# Side-chain swaps in an antibody Fv against Immunity protein 53

The site on Immunity protein 53 from Cohaesibacter posed a mixed chemical problem. Its strands displayed acidic, amide and hydrophobic side chains close together, so a binder had to cover nonpolar surface while providing partners for nearby polar groups. All structures and binding effects described here were computed, not measured.

Target sequence: MNVSKIEAWFKDRCDGDWEHQGGITIETTDNPGWYILIEFDDLKHGVDSTIKERNILRSDSDFIMFNYQKEAQSLEISCGVNNLSEALEIFLGLED

Starting Fv: VH: DVQLQESGPGLVKPSQSLSLTCTVTGYSNTSRYRGNWIRQFPGNKLEWMGYISPSGRILYNPSLKSRISITRDTSKNQFFLQLNSVTTEDTATYYCAIERRMIMYWGQGTLVTVSA VL: DIVLTQSPTIMSVSPGEKVTLTCSASSSDVGNSIYWYQQKPGSSPKVWIYSTPMLASGVPARFSGSGSGTSYSLTISSMEAEDAASYFCLQYSSFPFTFGGGTKLELK

The two are predicted to dock like this:
Amino acid sequence: MNVSKIEAWFKDRCDGDWEHQGGITIETTDNPGWYILIEFDDLKHGVDSTIKERNILRSDSDFIMFNYQKEAQSLEISCGVNNLSEALEIFLGLED
Amino acid sequence: DVQLQESGPGLVKPSQSLSLTCTVTGYSNTSRYRGNWIRQFPGNKLEWMGYISPSGRILYNPSLKSRISITRDTSKNQFFLQLNSVTTEDTATYYCAIERRMIMYWGQGTLVTVSA
Amino acid sequence: DIVLTQSPTIMSVSPGEKVTLTCSASSSDVGNSIYWYQQKPGSSPKVWIYSTPMLASGVPARFSGSGSGTSYSLTISSMEAEDAASYFCLQYSSFPFTFGGGTKLELK
């Protein structure tokens, strides 16, 4: 995973206003693993609703779970310790 | 570690407003969770009433239309419910619940009875 | 609105038996965002399964969640007395968010 893809995602949304309301949060969990929250400020920067169908369960430690709420313009991701890059790539591949 | 406590009047007269406060402890950052209001009617049926998101966006159940208001005070780690123009059909146990990292933690619930 | 149907309303099970509780959605638009809650009398609901099939922390390993599309289930491999409770499903993805009517699980 090249972090420049996340930088590009953020830069493409900055318009002097959006970046005060929307964004991305990435944090560690004590399961252990990762939690990602993405909040969009408008509908044109939403996510393909098929992300609801992209959950992956390979083992207790190798998983990716999505919760997309279109009306709230939010996406939550919970994943295993080694799934951060894979989860972000799936999100970025379905973005727009 | 996270604990939620509902507070407010347990008895409300028809046509008046129901107002509840949810106080959250065990989390220091109130902007990192969805604050939900959920009620459980006699007979145990549950209804999601609405929430306020981490960014402050609010969604309301359309069944409650313009009767409901949800607000937040981040300095006190609290969020609030107001339900206007209540009838006896609004008698229920009211829960606040926070959702963080896909897990919802529920308060203890408070019974609100609407009667003359 | 997506309707979640849980049947039967009451289920009586002997200790050690396998239990399967079902939650049927009126639309597959719930994705994998079906949650399960356990509620005992006089207590608030507690998360049991989040975003099927993930078990919440502290839930005994005898519990499991499964499902896809419109059909979801919570399974107890071997019924224990402490498992007697009401179980509710929730879809927390498609607006407005909705609960199932619940199944009361009783020890026979």
């Amino acid at each position: 995973m090249n972090v420049s893809k996340i930088e590009a995602w953020f830069k493409d949304r900055c318009d002097g206003d959006w970046e005060h309301q929307g964004g991305i949060t990435i944090e560690t969990t004590d399961n252990p693993g990762w939690y990602i929250l993405i909040e969009f400020d408008d509908l044109k920067h939403g996510v393909d609703s098929t992300i609801k169908e992209r959950n992956i369960l390979r083992s207790d430690s190798d998983f990716i779970m999505f919760n997309y709420q279109k009306e709230a313009q939010s996406l939550e991701i919970s994943c295993g310790v080694n799934n951060l890059s894979e989860a972000l790539e799936i999100f970025l591949g379905l973005e727009d | 570690d996270v604990q939620l406590q509902e507070s407010g009047p347990g008895l409300v007269k028809p046509s008046q407003s129901l107002s509840l406060t949810c106080t959250v402890t065990g989390y220091s950052n109130t902007s990192r969770y969805r604050g939900n209001w959920i009620r459980q009617f006699p007979g145990n049926k549950l209804e999601w009433m609405g929430y306020i998101s981490p960014s402050g966006r609010i969604l309301y159940n359309p069944s409650l239309k313009s009767r409901i208001s949800i607000t937040r005070d981040t300095s006190k780690n609290q969020f609030f419910l107001q339900l206007n123009s209540v009838t006896t059909e609004d008698t229920a146990t009211y829960y606040c619940a926070i959702e963080r990292r896909m897990i919802m933690y529920w308060g203890q619930g408070t019974l609100v009875t609407v009667s003359a | 609105d997506i309707v979640l149907t849980q049947s039967p309303t009451i289920m009586s099970v002997s200790p050690g038996e396998k239990v399967t509780l079902t939650c049927s959605a009126s639309s597959s638009d719930v994705g994998n965002s079906i949650y399960w809650y356990q509620q005992k009398p006089g207590s608030s609901p507690k998360v049991w399964i989040y975003s099927t099939p993930m078990l919440a922390s502290g839930v005994p390993a005898r519990f499991s969640g499964s499902g896809s599309g419109t059909s979801y289930s919570l399974t107890i491999s071997s019924m224990e007395a402490e498992d007697a409770a009401s179980y509710f499903c929730l879809q927390y993805s498609s607006f407005p968010f909705t609960f199932g009517g619940g199944t009361k699980l009783e020890l026979k």

Numbering is sequential along each chain. Binder residues are marked VH or VL, and unmarked residues belong to the target. Each variant was made from, and compared with, the working design, the best at that point.

## 1. VL Met54 to Phe

VL Met54 to Phe was predicted to stabilize the complex and entered the working design. In CDR-L2, methionine had rested against target Phe63 and Met65; the ring also reached Leu57. Fuller coverage of this hydrophobic patch probably outweighed a lost hydrogen bond from VL Ser33 to Asn67.

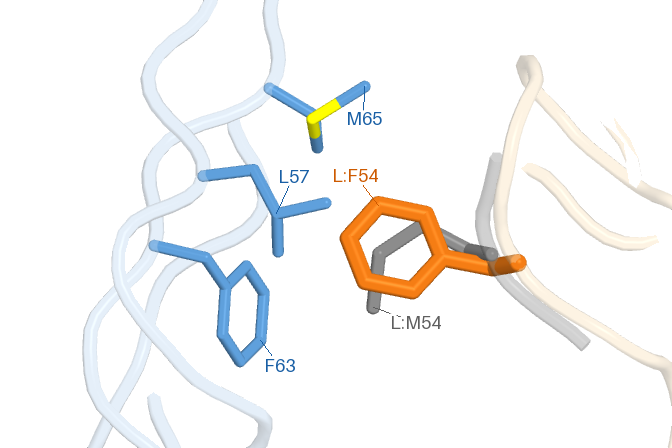
VL Met54 to Phe, with the old side chain gray, the new one orange, and target Leu57, Phe63 and Met65 blue. Only one of the repeated predictions is pictured each time, with dashes for its possible hydrogen bonds; the discussion ignores those that don't recur across predictions.

## 2. VH Ser55 to Asp

Swapping VH Ser55 to Asp was predicted to be deleterious. The CDR-H2 serine had hydrogen-bonded to target Glu39, whereas aspartate placed a negative charge beside that carboxylate, probably repelling it.

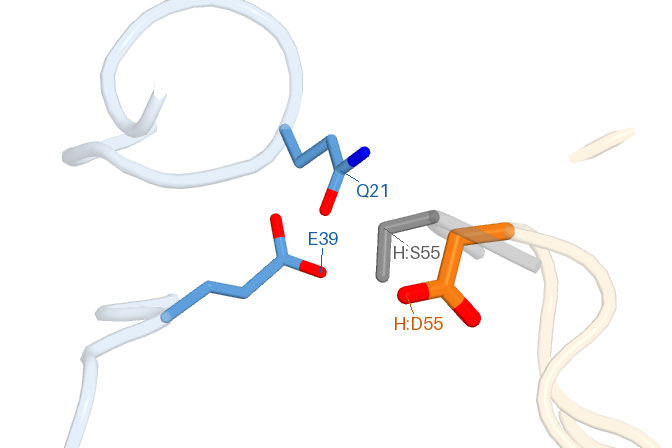
VH Ser55 to Asp near target Gln21 and Glu39.

## 3. VH Ser53 to Arg

With VH Ser53 to Arg, the Fv was predicted to bind more weakly. Serine had grazed Glu39, while arginine bonded to the Ala72 backbone. However, VH Pro54 left Leu37 and VH Ser55 lost its Glu39 bond, suggesting that the bulk disturbed CDR-H2.

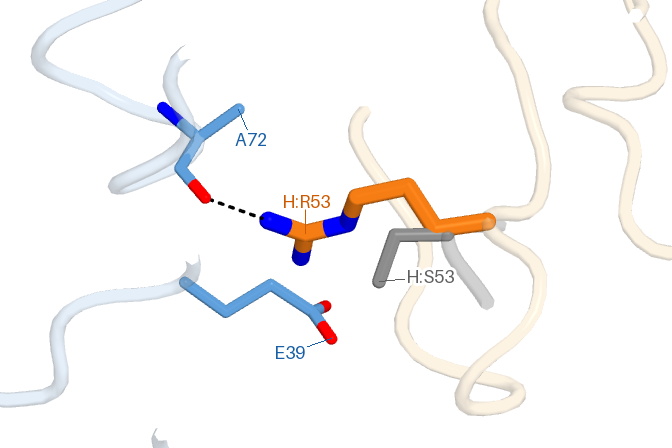
VH Ser53 to Arg with target Glu39 and Ala72.

## 4. VH Arg34 to Phe, VH Glu99 to Ile

Together, VH Arg34 to Phe and VH Glu99 to Ile were predicted to destabilize the complex. In CDR-H1, phenylalanine traded a Glu76 salt bridge and a Ser74 hydrogen bond for packing against Leu37 and Glu76. In CDR-H3, isoleucine removed a like charge near Glu76 but found no lasting contact. Neither swap was tested alone.

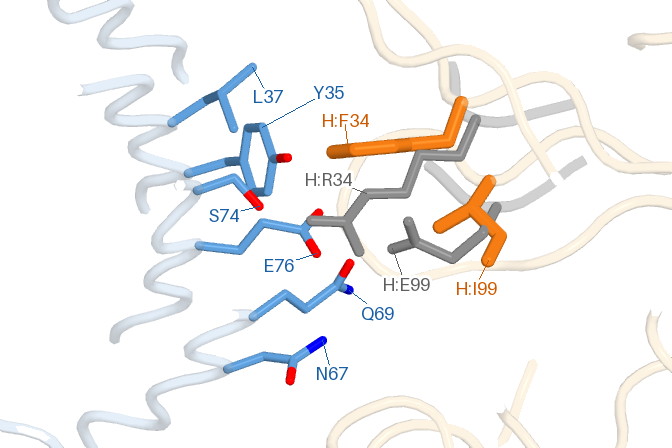
VH Arg34 to Phe and VH Glu99 to Ile near target Leu37, Ser74 and Glu76.

## 5. VL Ser93 to Gly

VL Ser93 to Gly was predicted to be deleterious. The CDR-L3 serine had bonded to Lys52 and the Tyr68 backbone; glycine held only Lys52, through its own backbone. VH Met102 also lost packing along Met65 to Asn67, so the serine may have steadied neighboring contacts.

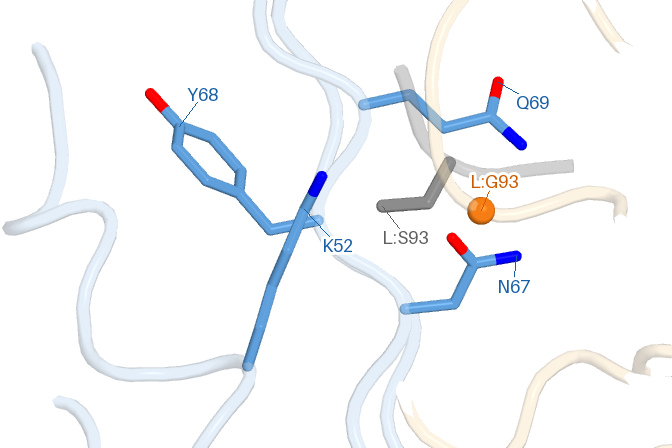
VL Ser93 to Gly beside target Lys52 and Tyr68.

## 6. VH Leu59 to Ile, VL Ser94 to Gln

The variant combining VH Leu59 to Ile and VL Ser94 to Gln was predicted to bind more weakly. Isoleucine preserved packing against Glu71 and Ala72, and glutamine, like serine, only skimmed the target. The cost may have been indirect, since CDR-H3 lost contact with Thr29, Met65 and Phe66.

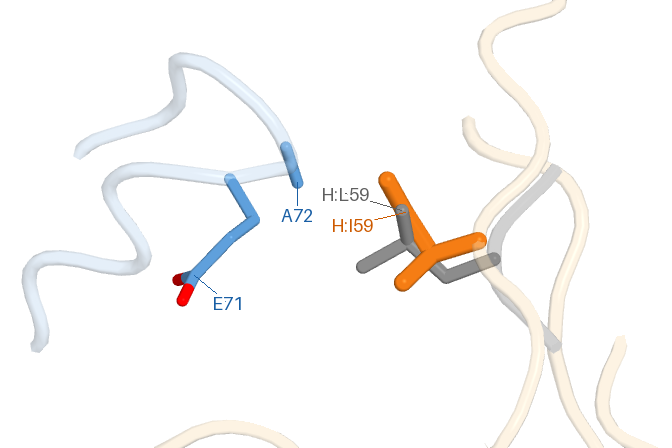
VH Leu59 to Ile beside target Glu71 and Ala72.

## 7. VH Ser55 to Asp, VL Phe54 to Met

Pairing VH Ser55 to Asp with VL Phe54 to Met was predicted to destabilize the complex greatly. Aspartate again faced Glu39, and methionine kept Phe63 but lost Leu57 and Met65. Each residue had been disfavored separately, and the penalties apparently accumulated.

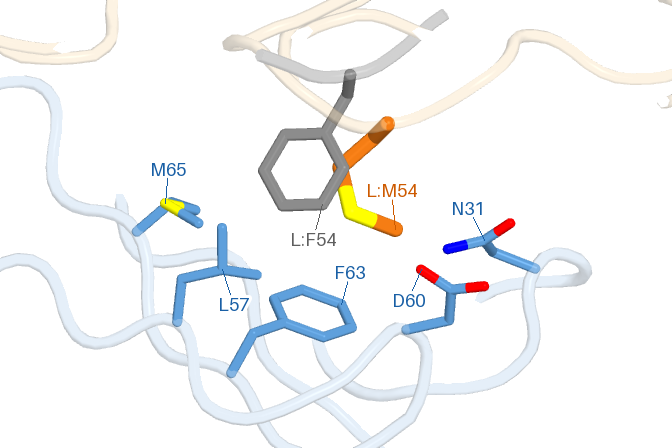
VL Phe54 to Met with target Leu57, Phe63 and Met65.

## 8. VH Tyr51 to Phe, VL Ser93 to Gly

VH Tyr51 to Phe with VL Ser93 to Gly was predicted to be strongly deleterious. Both swaps removed hydroxyls, and the hydrogen bonds from these positions to Gln69, Lys52 and Tyr68 disappeared. The drop exceeded that for glycine alone, suggesting that the tyrosine's bond to Gln69 mattered.

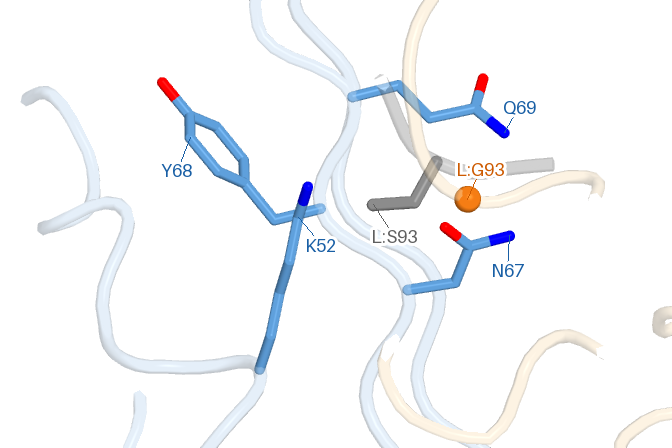
VL Ser93 to Gly near target Lys52, Tyr68 and Gln69.

## 9. VL Tyr35 to Val, VL Tyr50 to Ile

After VL Tyr35 to Val and VL Tyr50 to Ile, the Fv was predicted to bind far more weakly. Neither tyrosine had engaged the target much, nor did their replacements. Yet VH Tyr51 lost Gln69 and VH Arg101 lost its Glu27 salt bridge, so the rings may have supported the binding loops.

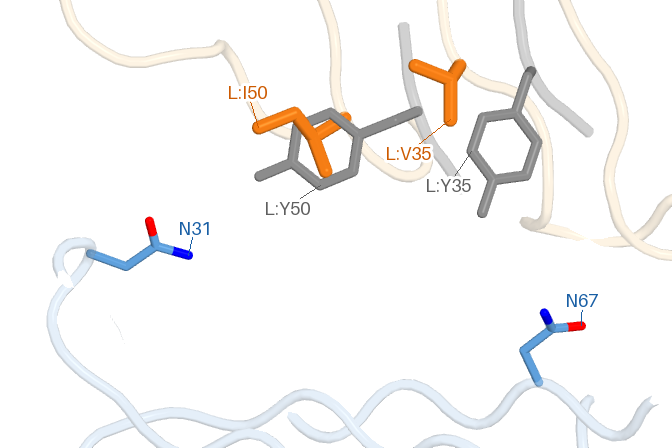
VL Tyr35 to Val and VL Tyr50 to Ile with target Asn31 and Asn67.

## 10. VL Asp29 to Tyr

VL Asp29 to Tyr, in CDR-L1, was predicted to destabilize the complex. Its backbone bond to Lys52 persisted, so the contacts did not explain the result. Losing a negative charge near that lysine was one possible cause.

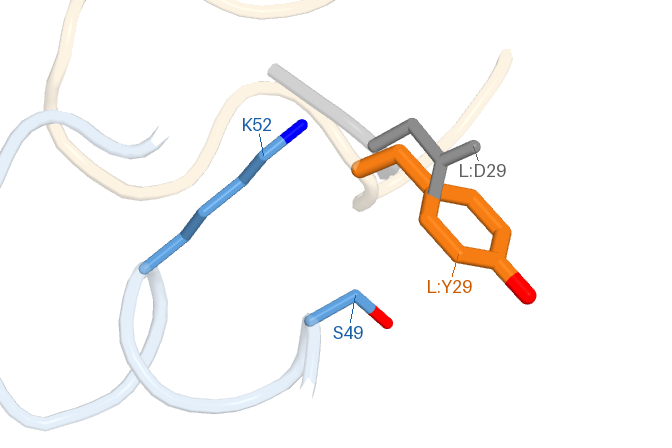
VL Asp29 to Tyr near target Ser49 and Lys52.

## 11. VH Met102 to Tyr, VL Phe95 to Lys

Combining VH Met102 to Tyr with VL Phe95 to Lys was predicted to be strongly deleterious. Methionine had lain across Met65 to Asn67 and Glu76 to Ser78, and phenylalanine against Glu71. The variant could not be placed reliably, so crowding by the rigid tyrosine ring remained conjecture.

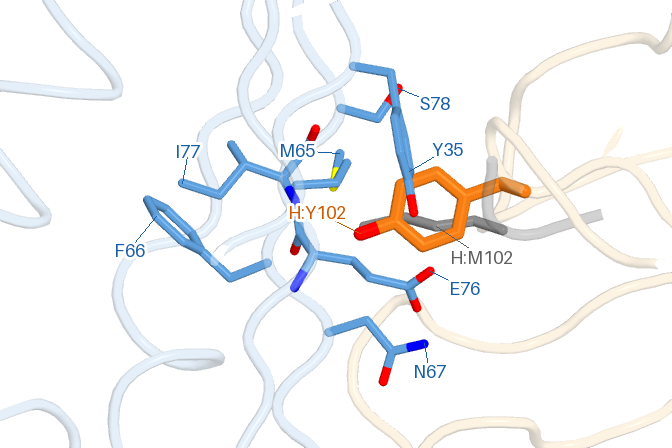
VH Met102 to Tyr with target Met65, Asn67, Glu76 and Ser78.

## 12. VH Ser55 to Arg, VL Ser93 to Asp

The variant carrying VH Ser55 to Arg and VL Ser93 to Asp was predicted to bind much more weakly. Salt bridges to Glu39 and Lys52, respectively, replaced the serines' hydrogen bonds, and the Tyr68 backbone bond vanished. The new ion pairs perhaps failed to repay the cost of desolvating their charges.

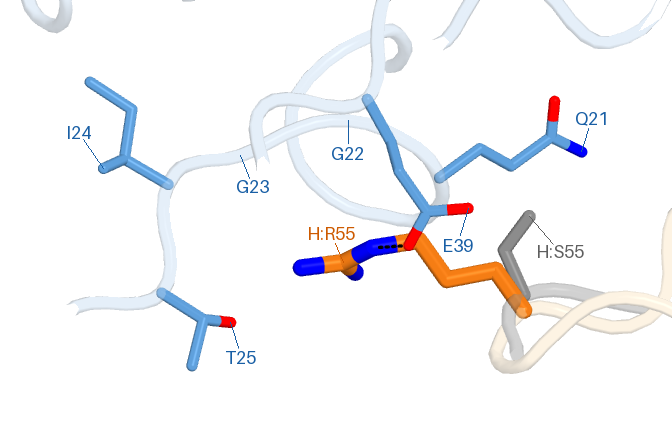
VH Ser55 to Arg near target Gly22 and Glu39.

## 13. VH Ser55 to Pro, VH Arg57 to Glu

VH Ser55 to Pro plus VH Arg57 to Glu was predicted to destabilize the complex severely. Serine had bonded to Glu39, and arginine to the backbone of Phe40, Ala72 and Gln73. No dependable structure emerged, but neither new side chain could ordinarily donate such bonds.

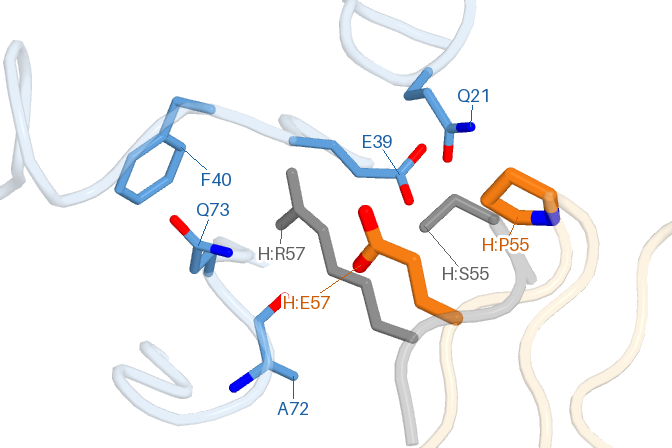
VH Ser55 to Pro and VH Arg57 to Glu with target Glu39, Phe40, Ala72 and Gln73.

## 14. VL Ser33 to Asn

VL Ser33 to Asn was predicted to be neutral and was not retained. Where serine had made glancing contact, asparagine bonded to the Phe66 backbone and leaned against Asn67. These gains may merely have offset the amide's lost hydration.

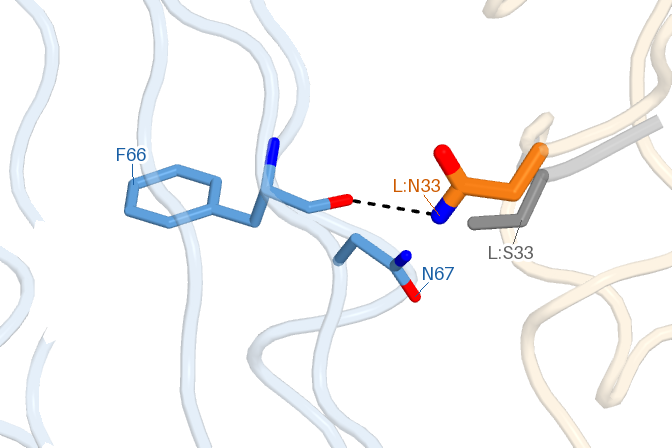
VL Ser33 to Asn beside target Phe66 and Asn67.

## 15. VH Leu59 to Asn, VL Phe95 to Leu

Jointly, VH Leu59 to Asn and VL Phe95 to Leu were predicted to be highly deleterious. The original pair had covered the helical Glu71 and Ala72. Reduced nonpolar cover was a plausible cause, although the new binding geometry was too uncertain to interpret.

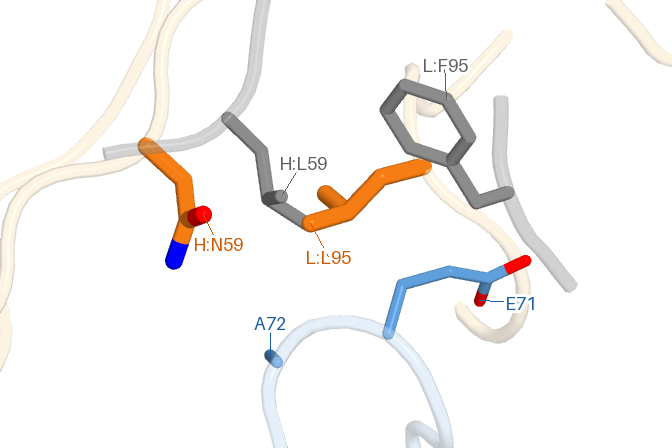
VH Leu59 to Asn and VL Phe95 to Leu near target Glu71 and Ala72.

## 16. VH Arg34 to Phe, VH Arg101 to His

With VH Arg34 to Phe and VH Arg101 to His, the Fv was predicted to bind more tightly and became the working design. Phenylalanine again exchanged polar bonds for packing against Leu37 and Glu76. Histidine replaced the Glu27 salt bridge with a hydrogen bond and released the Thr28 backbone, while staying against Thr29 and Tyr35. The contrast with variant 4 suggested that the accompanying swap mattered, though neither change could be credited alone.

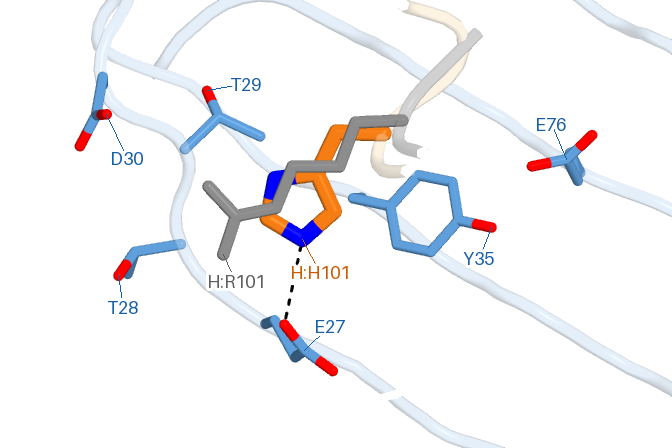
VH Arg101 to His with target Glu27, Thr29 and Tyr35.

## 17. VH Tyr51 to Gly, VL Tyr92 to Phe

VH Tyr51 to Gly with VL Tyr92 to Phe was predicted to destabilize the complex greatly. Glycine abandoned Gln69 and Ala72, and VH Phe34 lost its packing, suggesting that the tyrosine had buttressed it. VL Phe92 kept the backbone bond to Gln69 but not that to Asn67.

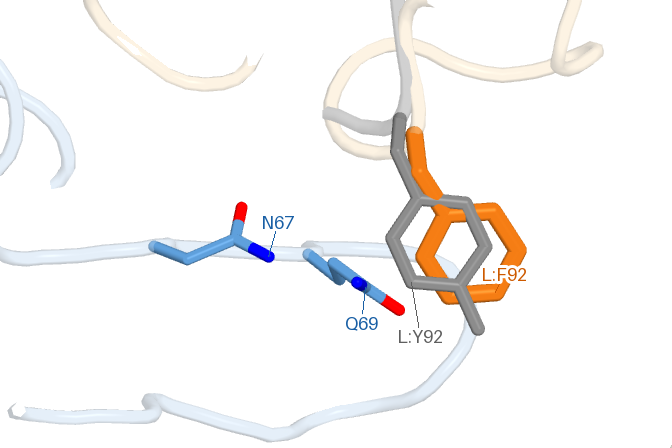
VL Tyr92 to Phe beside target Asn67 and Gln69.

## 18. VH Ser53 to Thr, VL Asn32 to Leu

VH Ser53 to Thr together with VL Asn32 to Leu was predicted to be beneficial, and both were kept. Threonine preserved the Glu39 hydrogen bond that serine had by then formed. Asparagine had only brushed Lys52 and Asn55, whereas leucine settled against Asn55, Leu57 and Met65. Wider hydrophobic coverage plausibly contributed, but the swaps were not separated.

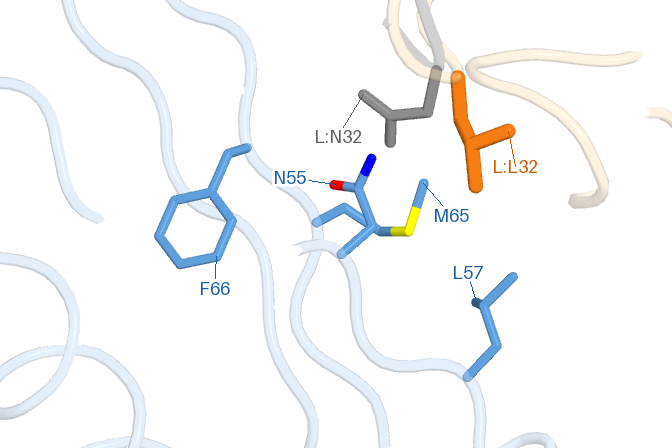
VL Asn32 to Leu with target Asn55, Leu57 and Met65.

## What the predictions favored

Variant 18 was the best overall and was predicted to bind far more tightly than the starting Fv, with a confidently modelled interface. It carried the new residues VH Phe34, VH Thr53, VH His101, VL Leu32 and VL Phe54.

Final Fv: VH: DVQLQESGPGLVKPSQSLSLTCTVTGYSNTSRYFGNWIRQFPGNKLEWMGYITPSGRILYNPSLKSRISITRDTSKNQFFLQLNSVTTEDTATYYCAIERHMIMYWGQGTLVTVSA VL: DIVLTQSPTIMSVSPGEKVTLTCSASSSDVGLSIYWYQQKPGSSPKVWIYSTPFLASGVPARFSGSGSGTSYSLTISSMEAEDAASYFCLQYSSFPFTFGGGTKLELK

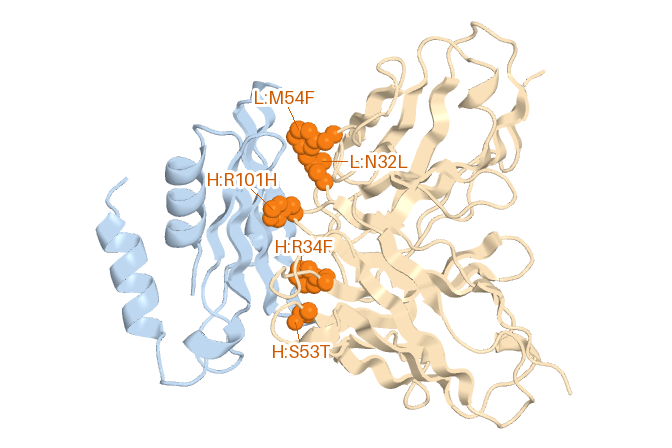
The final complex, with the target pale blue, the binder pale orange and the changed side chains as orange spheres.

The predictions favored nonpolar side chains at VL 32 and VL 54 over the Leu57, Phe63 and Met65 patch. Packing also came from flexible VH Met102 across the strands, VH Phe34 against Leu37, and VH Leu59 and VL Phe95 around Glu71.

The preferred polar partners were small hydroxyl side chains at VH 53 and VH 55 for Glu39 and at VL 93 for Lys52, with VH Tyr51 for Gln69. VH Arg57 bonded to target backbone and VH His101 to Glu27, while salt bridges joined VH Arg32 to Glu39, VH Arg100 to Glu27 and VL Asp29 to Lys52.

The predictions disfavored acidic or bulky replacements beside Glu39, glycine at hydrogen-bonding positions, and joint removal of VL Tyr35 and VL Tyr50. Extending nonpolar contact while preserving the hydroxyl bonds fared better than exchanging those bonds for new salt bridges.